# Side-chain substitutions in a minibinder against a Devosia DUF306 protein

The target is a DUF306 domain-containing protein from an unclassified Devosia, and the sequence used may be one domain of it.

Target sequence: MSLRSLPLVCLLAIATASPAFAGGSLLYGNWALEELRDGVVTPGVRTTLQVEPDGRASGSGGCNSFGGGVTINDNALQFTDIAWTEMACEPATMAQEASFFAVLAATVKFHAEPGVLVLIDSAGSKLATLRAL

The site centers on a target helix running from about P91 to A106 and rich in alanine. Around it lie loops carrying R37, D38, W84, E86 and S122. The binder has 65 residues in three helices and meets the site with helices 1 and 3.

Starting binder sequence: NERRRRKEELIDLFFAILSYFRKNGTKDKEIIKEALEIFKELAEKENDPELLMLYRRMYKFLQRQ

Predicted structure:
């Protein structure tokens, strides 16, 4: 009786500790844009991305806010229904925002490590690197 | 599907226009405007709100240069 209970509890604990959330949990959090493949990250212009476990995405492109959804399955990642405010800002800020808007539209995969998030296009090319806040 | 592939190609065109402008600045503004108008026409054919938003933001950026 007790031997069966102990092994079953251990097996259940191992099964529940399986990395069902491993990829997703590293993605969730607050991120700051560090590098762009097709653009310049200007000092003093903060582009941010927040990804929530409930499938919400939000942040700032530099002066404009955005919000919408994200679908996640393993390393697959697609931003959905992203809406942006449309304030006019300094040219360097607007250029960085435009690059980041295009990154969100092109993203189909991600790679995440503690403190690092990489957004990846359909060809397997790195679009952007973000750092944990 | 073909619609998604065309959208990805247009996003790549948008990146190319941005890259060209960053490298060459205002010296080639008319060439960049012509490329952006081609992008707009293709984005309109797709009737894709994300592509049209990319056009609108690049247009505003170019006007301030």
């Amino acid at each position: 009786m007790s031997l069966r209970s102990l092994p079953l509890v251990c097996l259940l604990a191992i099964a529940t500790a399986s990395p069902a959330f491993a990829g997703g949990s590293l993605l969730y959090g607050n991120w700051a844009l560090e590098e762009l493949r097709d653009g310049v990250v200007t000092p003093g212009v903060r582009t941010t991305l927040q990804v929530e476990p409930d499938g919400r995405a939000s942040g700032s492109g530099g002066c404009n806010s955005f919000g919408g959804g994200v679908t996640i399955n393993d390393n697959a990642l697609q931003f959905t229904d992203i809406a942006w405010t449309e304030m006019a800002c300094e040219p360097a800020t607007m250029a960085q925002e435009a690059s980041f808007f295009a990154v969100l539209a092109a993203t189909v995969k991600f790679h995440a490590e503690p403190g690092v998030l990489v957004l990846i296009d359909s060809a397997g090319s790195k679009l952007a690197t973000l750092r944990a806040l | 599907n073909e619609r998604r592939r065309r959208k990805e190609e247009l996003i790549d065109l948008f990146f190319a226009i941005l890259s060209y402008f960053r490298k060459n600045g205002t010296k080639d503004k008319e060439i960049i405007k012509e490329a952006l108008e081609i992008f707009k026409e293709l984005a309109e054919k797709e009737n894709d709100p994300e592509l049209l938003m990319l056009y609108r933001r690049m247009y505003k950026f170019l006007q301030r240069q």

All structures and effects on binding described here are computed predictions, not measurements. Each candidate is made from the best design so far, called the current lead, and is compared with it.

1. F61Y, in binder helix 3, greatly improves predicted binding. Tyrosine rests against target P91, M94 and A95, just as phenylalanine does. Nearby, binder K60 trades its salt bridge with target E86 for contact with A88 and M94, and binder R57 leaves target F101. The added hydroxyl may suit the edge of this nonpolar patch, but the contacts do not explain so large a gain. The candidate becomes the current lead.

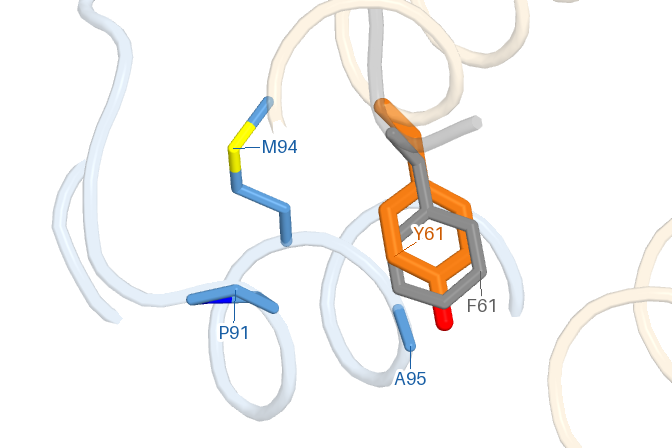
F61Y beside target P91, M94 and A95, with the old side chain in gray, the new one in orange and target residues in blue. Throughout, dashed lines are the polar contacts of just the one model drawn; the text follows the consensus of the predictions, so the two can differ.

2. With I11Y, in helix 1, computed binding goes down sharply. Isoleucine lies against target A105 and A106, whereas the tyrosine variant has no reliably predicted placement on the target. Alanines let a partner helix approach closely, so the ring plausibly needs more room than is available. I11 stays.

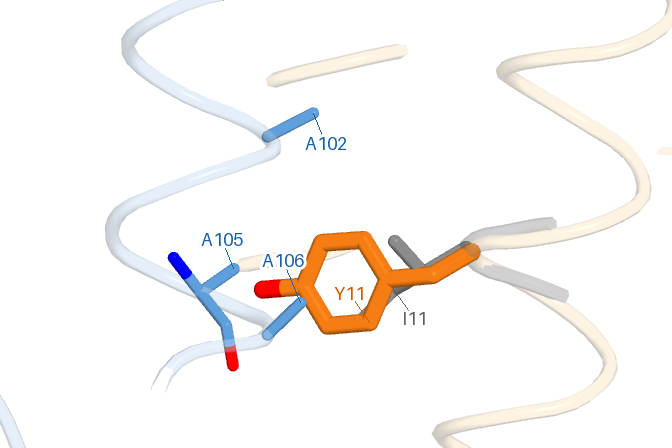
I11Y, laid onto the earlier design's pose, with target A102, A105 and A106.

3. R22A, late in helix 1, is computed to be highly unfavorable. Arginine reaches the target loop at G39 and V40, and with alanine the binding pose becomes uncertain. A methyl group is probably too short to span that gap, and R22 is retained.

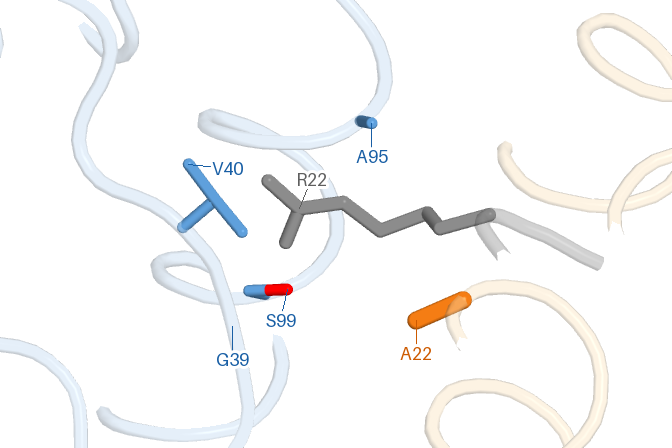
R22A with target G39, V40, A95 and S99.

4. The candidate carrying E8Y, early in helix 1, is expected to be a stronger binder. Glutamate makes a hydrogen bond to target S122, while tyrosine lies across A106, V108 and S122. Covering this partly nonpolar surface appears to be worth more than one polar bond. Y8 joins Y61 in the current lead.

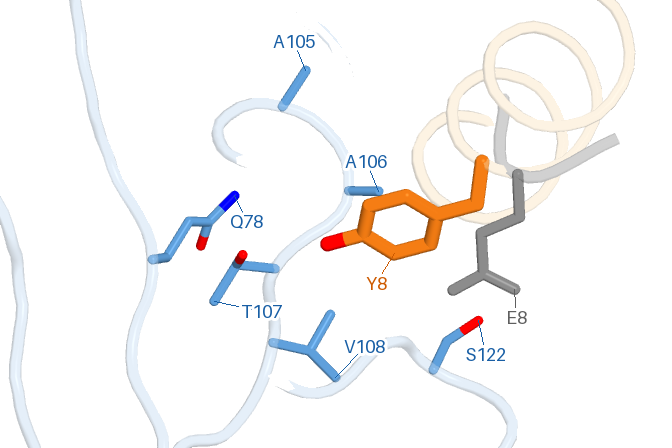
E8Y with target Q78, A105, A106, T107, V108 and S122.

5. For L18F, in helix 1, predicted binding is greatly reduced. Leucine sits against A98 and S99 in the middle of the target helix, and no dependable pose emerges with phenylalanine. Both side chains are hydrophobic, which points to the size and rigidity of the ring as the likely difficulty. The substitution is dropped.

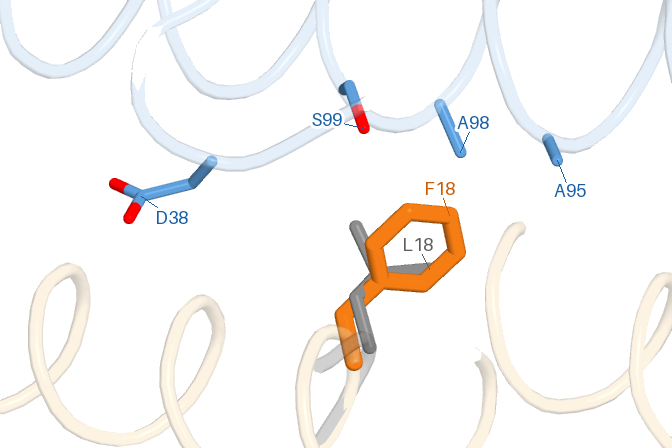
L18F with target D38, A95, A98 and S99.

6. Y8H makes computed binding go down. Histidine restores a hydrogen bond to target S122 but gives up tyrosine's contact with A106 and V108. Binder M53 gains target A83, and binder R57 gains A98 and a hydrogen bond to the M87 backbone, without making up the difference. The smaller, more polar ring seems to cover too little of the patch, and Y8 stays.

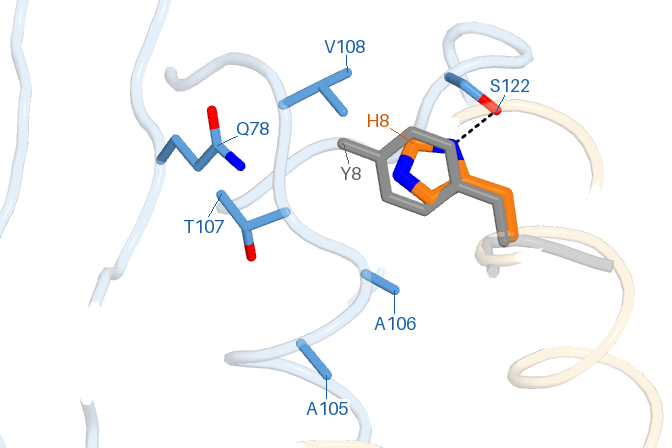
Y8H with target Q78, A105, A106, T107, V108 and S122.

7. Y8Q, at the same position, is expected to give a much weaker binder. Glutamine contacts target D121 in place of all three of tyrosine's partners, while binder R22 picks up target A95. In this pose, tyrosine outperforms glutamate, histidine and glutamine, probably because it alone covers A106 and V108. The current lead is unchanged.

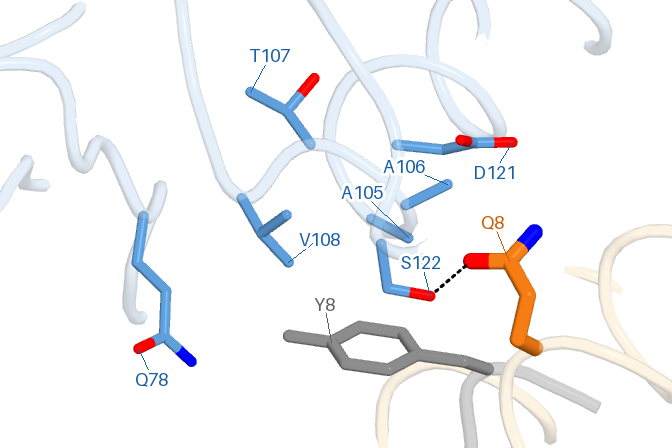
Y8Q with target Q78, A105, A106, T107, V108, D121 and S122.

8. I11T and F15M in helix 1, combined with E50F and R57K in helix 3, are computed to be very unfavorable. In the current lead, I11 meets target A105 and A106, F15 meets D38, A102, V103 and L127, E50 meets A105, and R57 forms a salt bridge with E97. The variant cannot be placed with confidence. It alters hydrophobic and charged contacts at once, so no single substitution can be blamed, and none is kept.

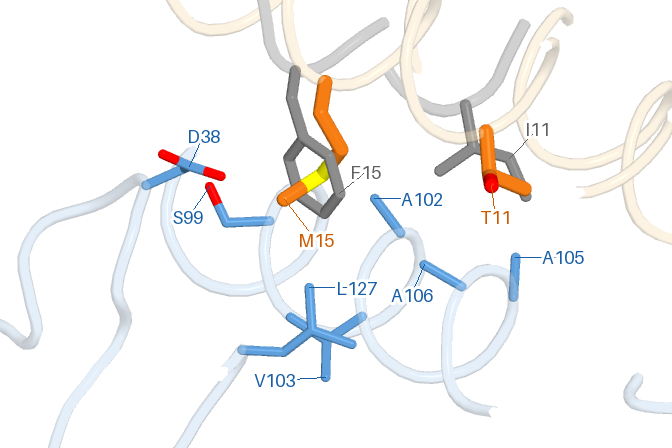
F15M and I11T with target D38, S99, A102, V103, A105, A106 and L127.

9. L18M improves predicted binding. Methionine contacts target A95 and A98 instead of A98 and S99, and the pose shifts. Binder K7 now donates a hydrogen bond to the target A105 backbone, binder I11 moves from A105 to A102, and binder Y8 leaves V108 and S122 for A123. A flexible, unbranched chain may fit this shallow surface better than leucine or phenylalanine, although the gain could also come from the wider rearrangement. M18 is carried forward.

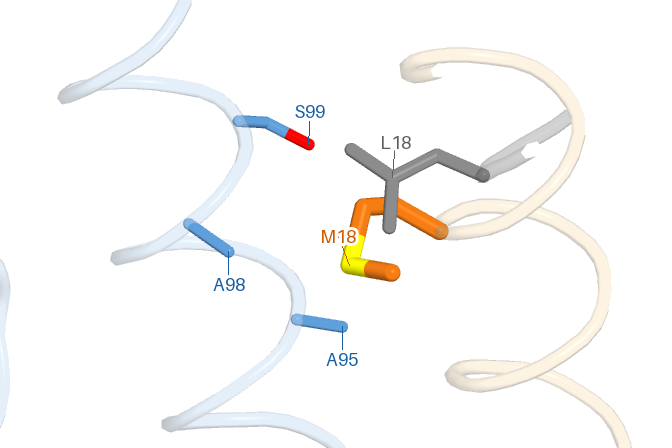
L18M with target A95, A98 and S99.

10. When I11Y is made in the new current lead, computed binding goes down. Isoleucine contacts target A102 and A106, whereas tyrosine sits against A105 and A106, and the hydrogen bond from binder K7 to the A105 backbone disappears. Binder Y8 and T26 gain contacts with target D121 and P91, respectively. The penalty is milder than before, but both results suggest that a ring is too bulky here. I11 remains.

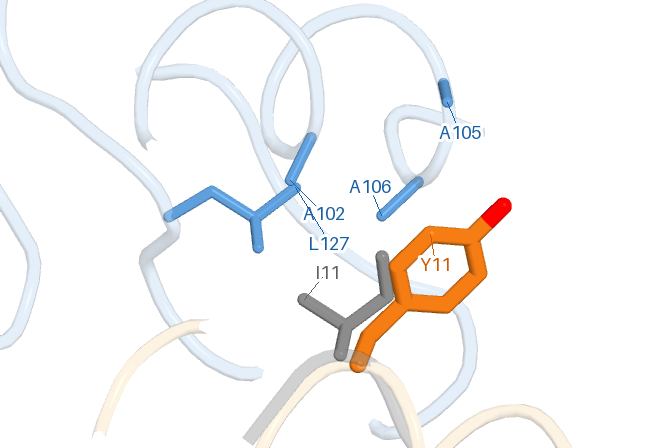
I11Y with target A102, A105, A106 and L127.

11. R4D, near the start of helix 1, is computed to be unfavorable. Arginine has no consistent partner on the target, and aspartate only grazes target S122. The substitution reverses a charge, but these contacts do not account for the loss. It is not adopted from this candidate.

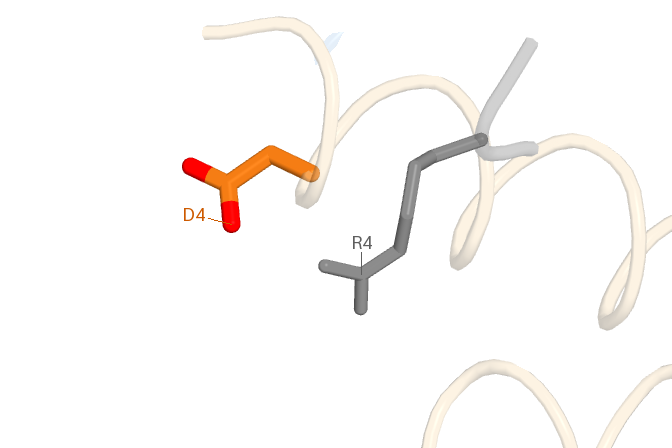
R4D, with the old binder laid onto the new pose and no target residue close enough to be drawn.

12. With R57E, in helix 3, predicted binding is severely reduced. Arginine lies against target W84 and F101, hydrogen-bonds to the T85 backbone and forms a salt bridge with E97. The glutamate variant finds no reliable pose. A shorter, negative side chain would probably be repelled by E97 and cover less of the aromatic surface. The current lead keeps R57.

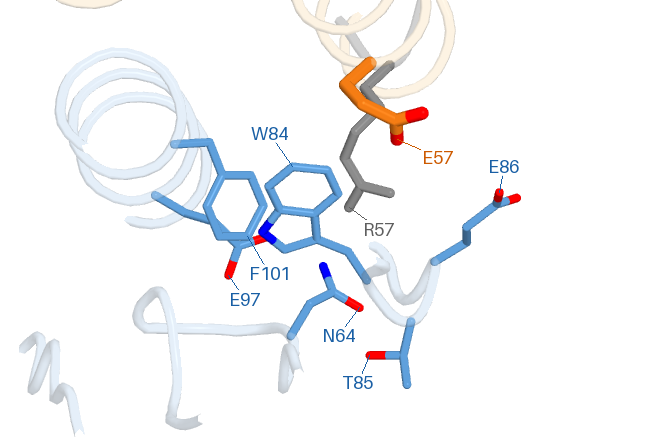
R57E, laid onto the earlier design's pose, with target N64, W84, T85, E86, E97 and F101.

13. I31E, in helix 2, leaves predicted binding essentially unchanged. Neither side chain makes lasting contact with the target, which is consistent with a position outside the interface. The current lead stands.

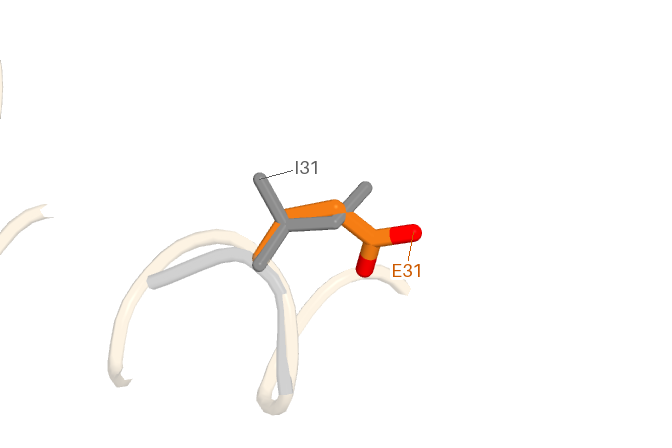
I31E, with no target residue close enough to be drawn.

14. G25F, in the loop after helix 1, is expected to produce a far weaker binder. Glycine is in marginal contact with target P91, and phenylalanine only brushes A92. Binder S19 and R22 gain polar bonds to target D38, and binder Y8 trades A123 for S122, but K7 loses the target A105 backbone and R22 loses A92. Glycine can adopt backbone angles that other residues resist, so the substitution may strain the turn while adding little contact. G25 stays.

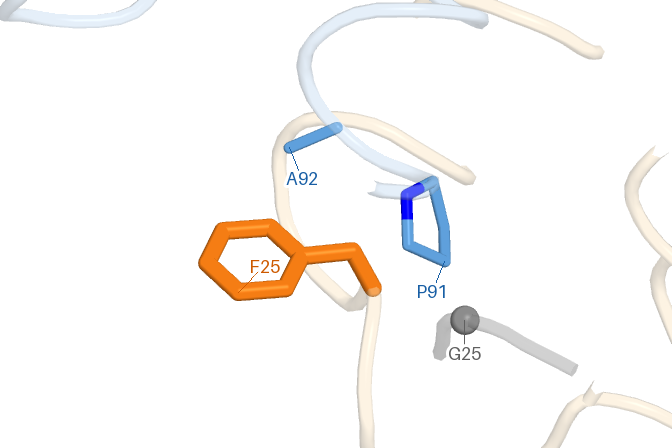
G25F with target P91 and A92.

15. R4D and Y8A in helix 1, T26L in the following loop and R57Y in helix 3 together make computed binding go up. Binder Y57 gives up arginine's salt bridge and its bond to the target T85 backbone, but it covers W84, M94, E97, A98 and F101 and hydrogen-bonds to E97. Binder M53 also gains target W84. L26 settles against target P91, which threonine only skims. D4, unlike R4, contacts target S122 and forms a backbone hydrogen bond with it, while A8 lightly touches D121 and S122 in place of tyrosine's contact with A123. The broad coverage by Y57 is a plausible contributor, but no variant isolates it, and R4D alone is computed to be unfavorable. All four substitutions enter the current lead.

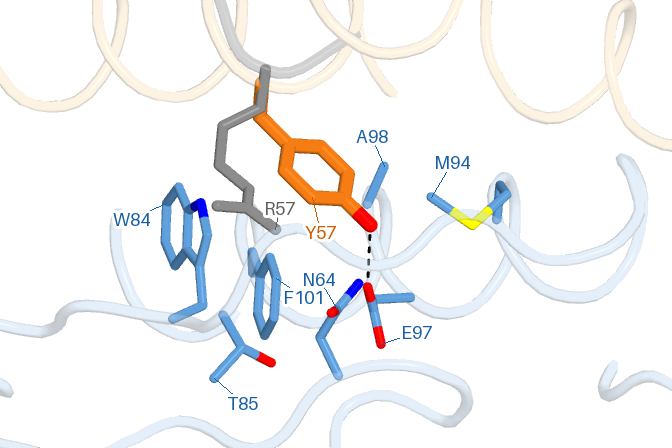
R57Y with target N64, W84, T85, M94, E97, A98 and F101.

16. F21Y, late in helix 1, reduces predicted binding. Both rings contact target P91 and A95. Binder M18 gains A95, but binder L26 loses P91. The hydroxyl may crowd the neighboring loop away from the proline, so the same change that is favorable at position 61 does not transfer here. F21 is kept.

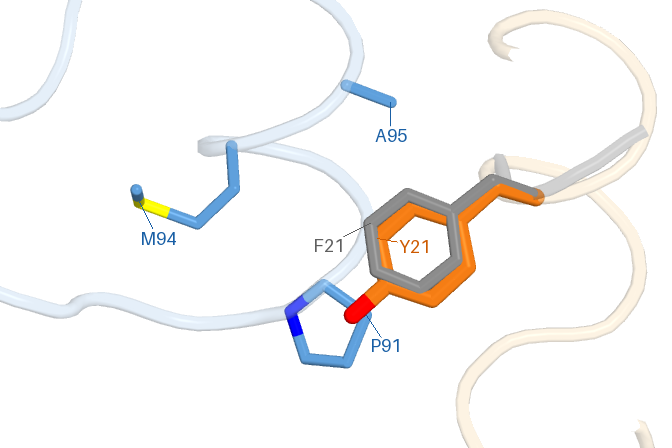
F21Y with target P91, M94 and A95.

17. The set D12V, F15M, F21M and R22H, all in helix 1, is computed to be strongly unfavorable. V12 loses aspartate's salt bridge to target R37 and only grazes R37 and D38. H22 keeps target V40 and A92 but exchanges arginine's salt bridge with D38 for a hydrogen bond to T42. M15 keeps target S99, A102 and V103 and gains D38, but loses R37 and L127. M21 adds target M94 to P91 and A95, while binder M18 gains A95 and binder S19 bonds to the D38 backbone. Losing two salt bridges and the reach to L127 could explain the decline, though the effects cannot be separated. None of the four is kept.

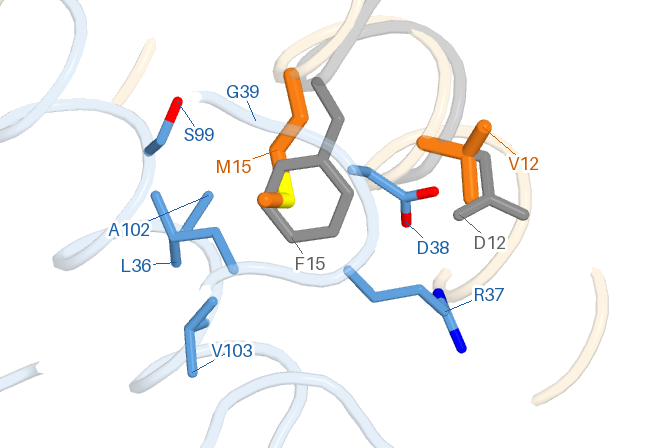
F15M and D12V with target L36, R37, D38, G39, S99, A102 and V103.

The best design overall is candidate 15, which carries R4D, Y8A, L18M, T26L, R57Y and F61Y. It has a confidently modelled interface and is expected to be a much stronger binder than the starting design.

Final binder sequence: NERDRRKAELIDLFFAIMSYFRKNGLKDKEIIKEALEIFKELAEKENDPELLMLYRYMYKYLQRQ

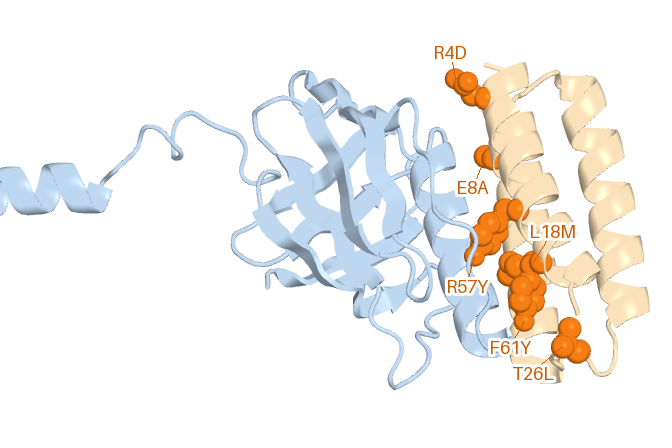
The final complex, with the target in pale blue, the binder in pale orange and side chains that differ from the start as orange spheres.

For this target, the predictions favor a closely fitting hydrophobic face along the alanine-rich helix. Binder I11 and M18 suit the tight stretch from target A95 to A106, where aromatic replacements fare poorly. Binder F14, F15 and L54 surround target A102, with F15 reaching L127, although none is tested alone. At the other end of the helix, the favored design places F21 and L26 against target P91 and keeps glycine at binder position 25.

On helix 3, the predictions favor tyrosines that combine nonpolar contact with a hydrogen bond. In the final design, Y61 lies against target A88 and M94 and bonds to the C89 backbone, while Y57, introduced as part of a group, spans W84 and F101 and bonds to E97. At the rim, complementary charges pair binder D12, R22 and K60 with target R37, D38 and E86, respectively, and binder K7 bonds to the target A105 backbone. The preferences at binder positions 4 and 8 appear to depend on the pose and on accompanying substitutions. The predictions argue against rings at binder positions 11, 18 and 25, a hydroxyl on the ring at 21, truncation of R22, and a negative charge at 57 facing target E97.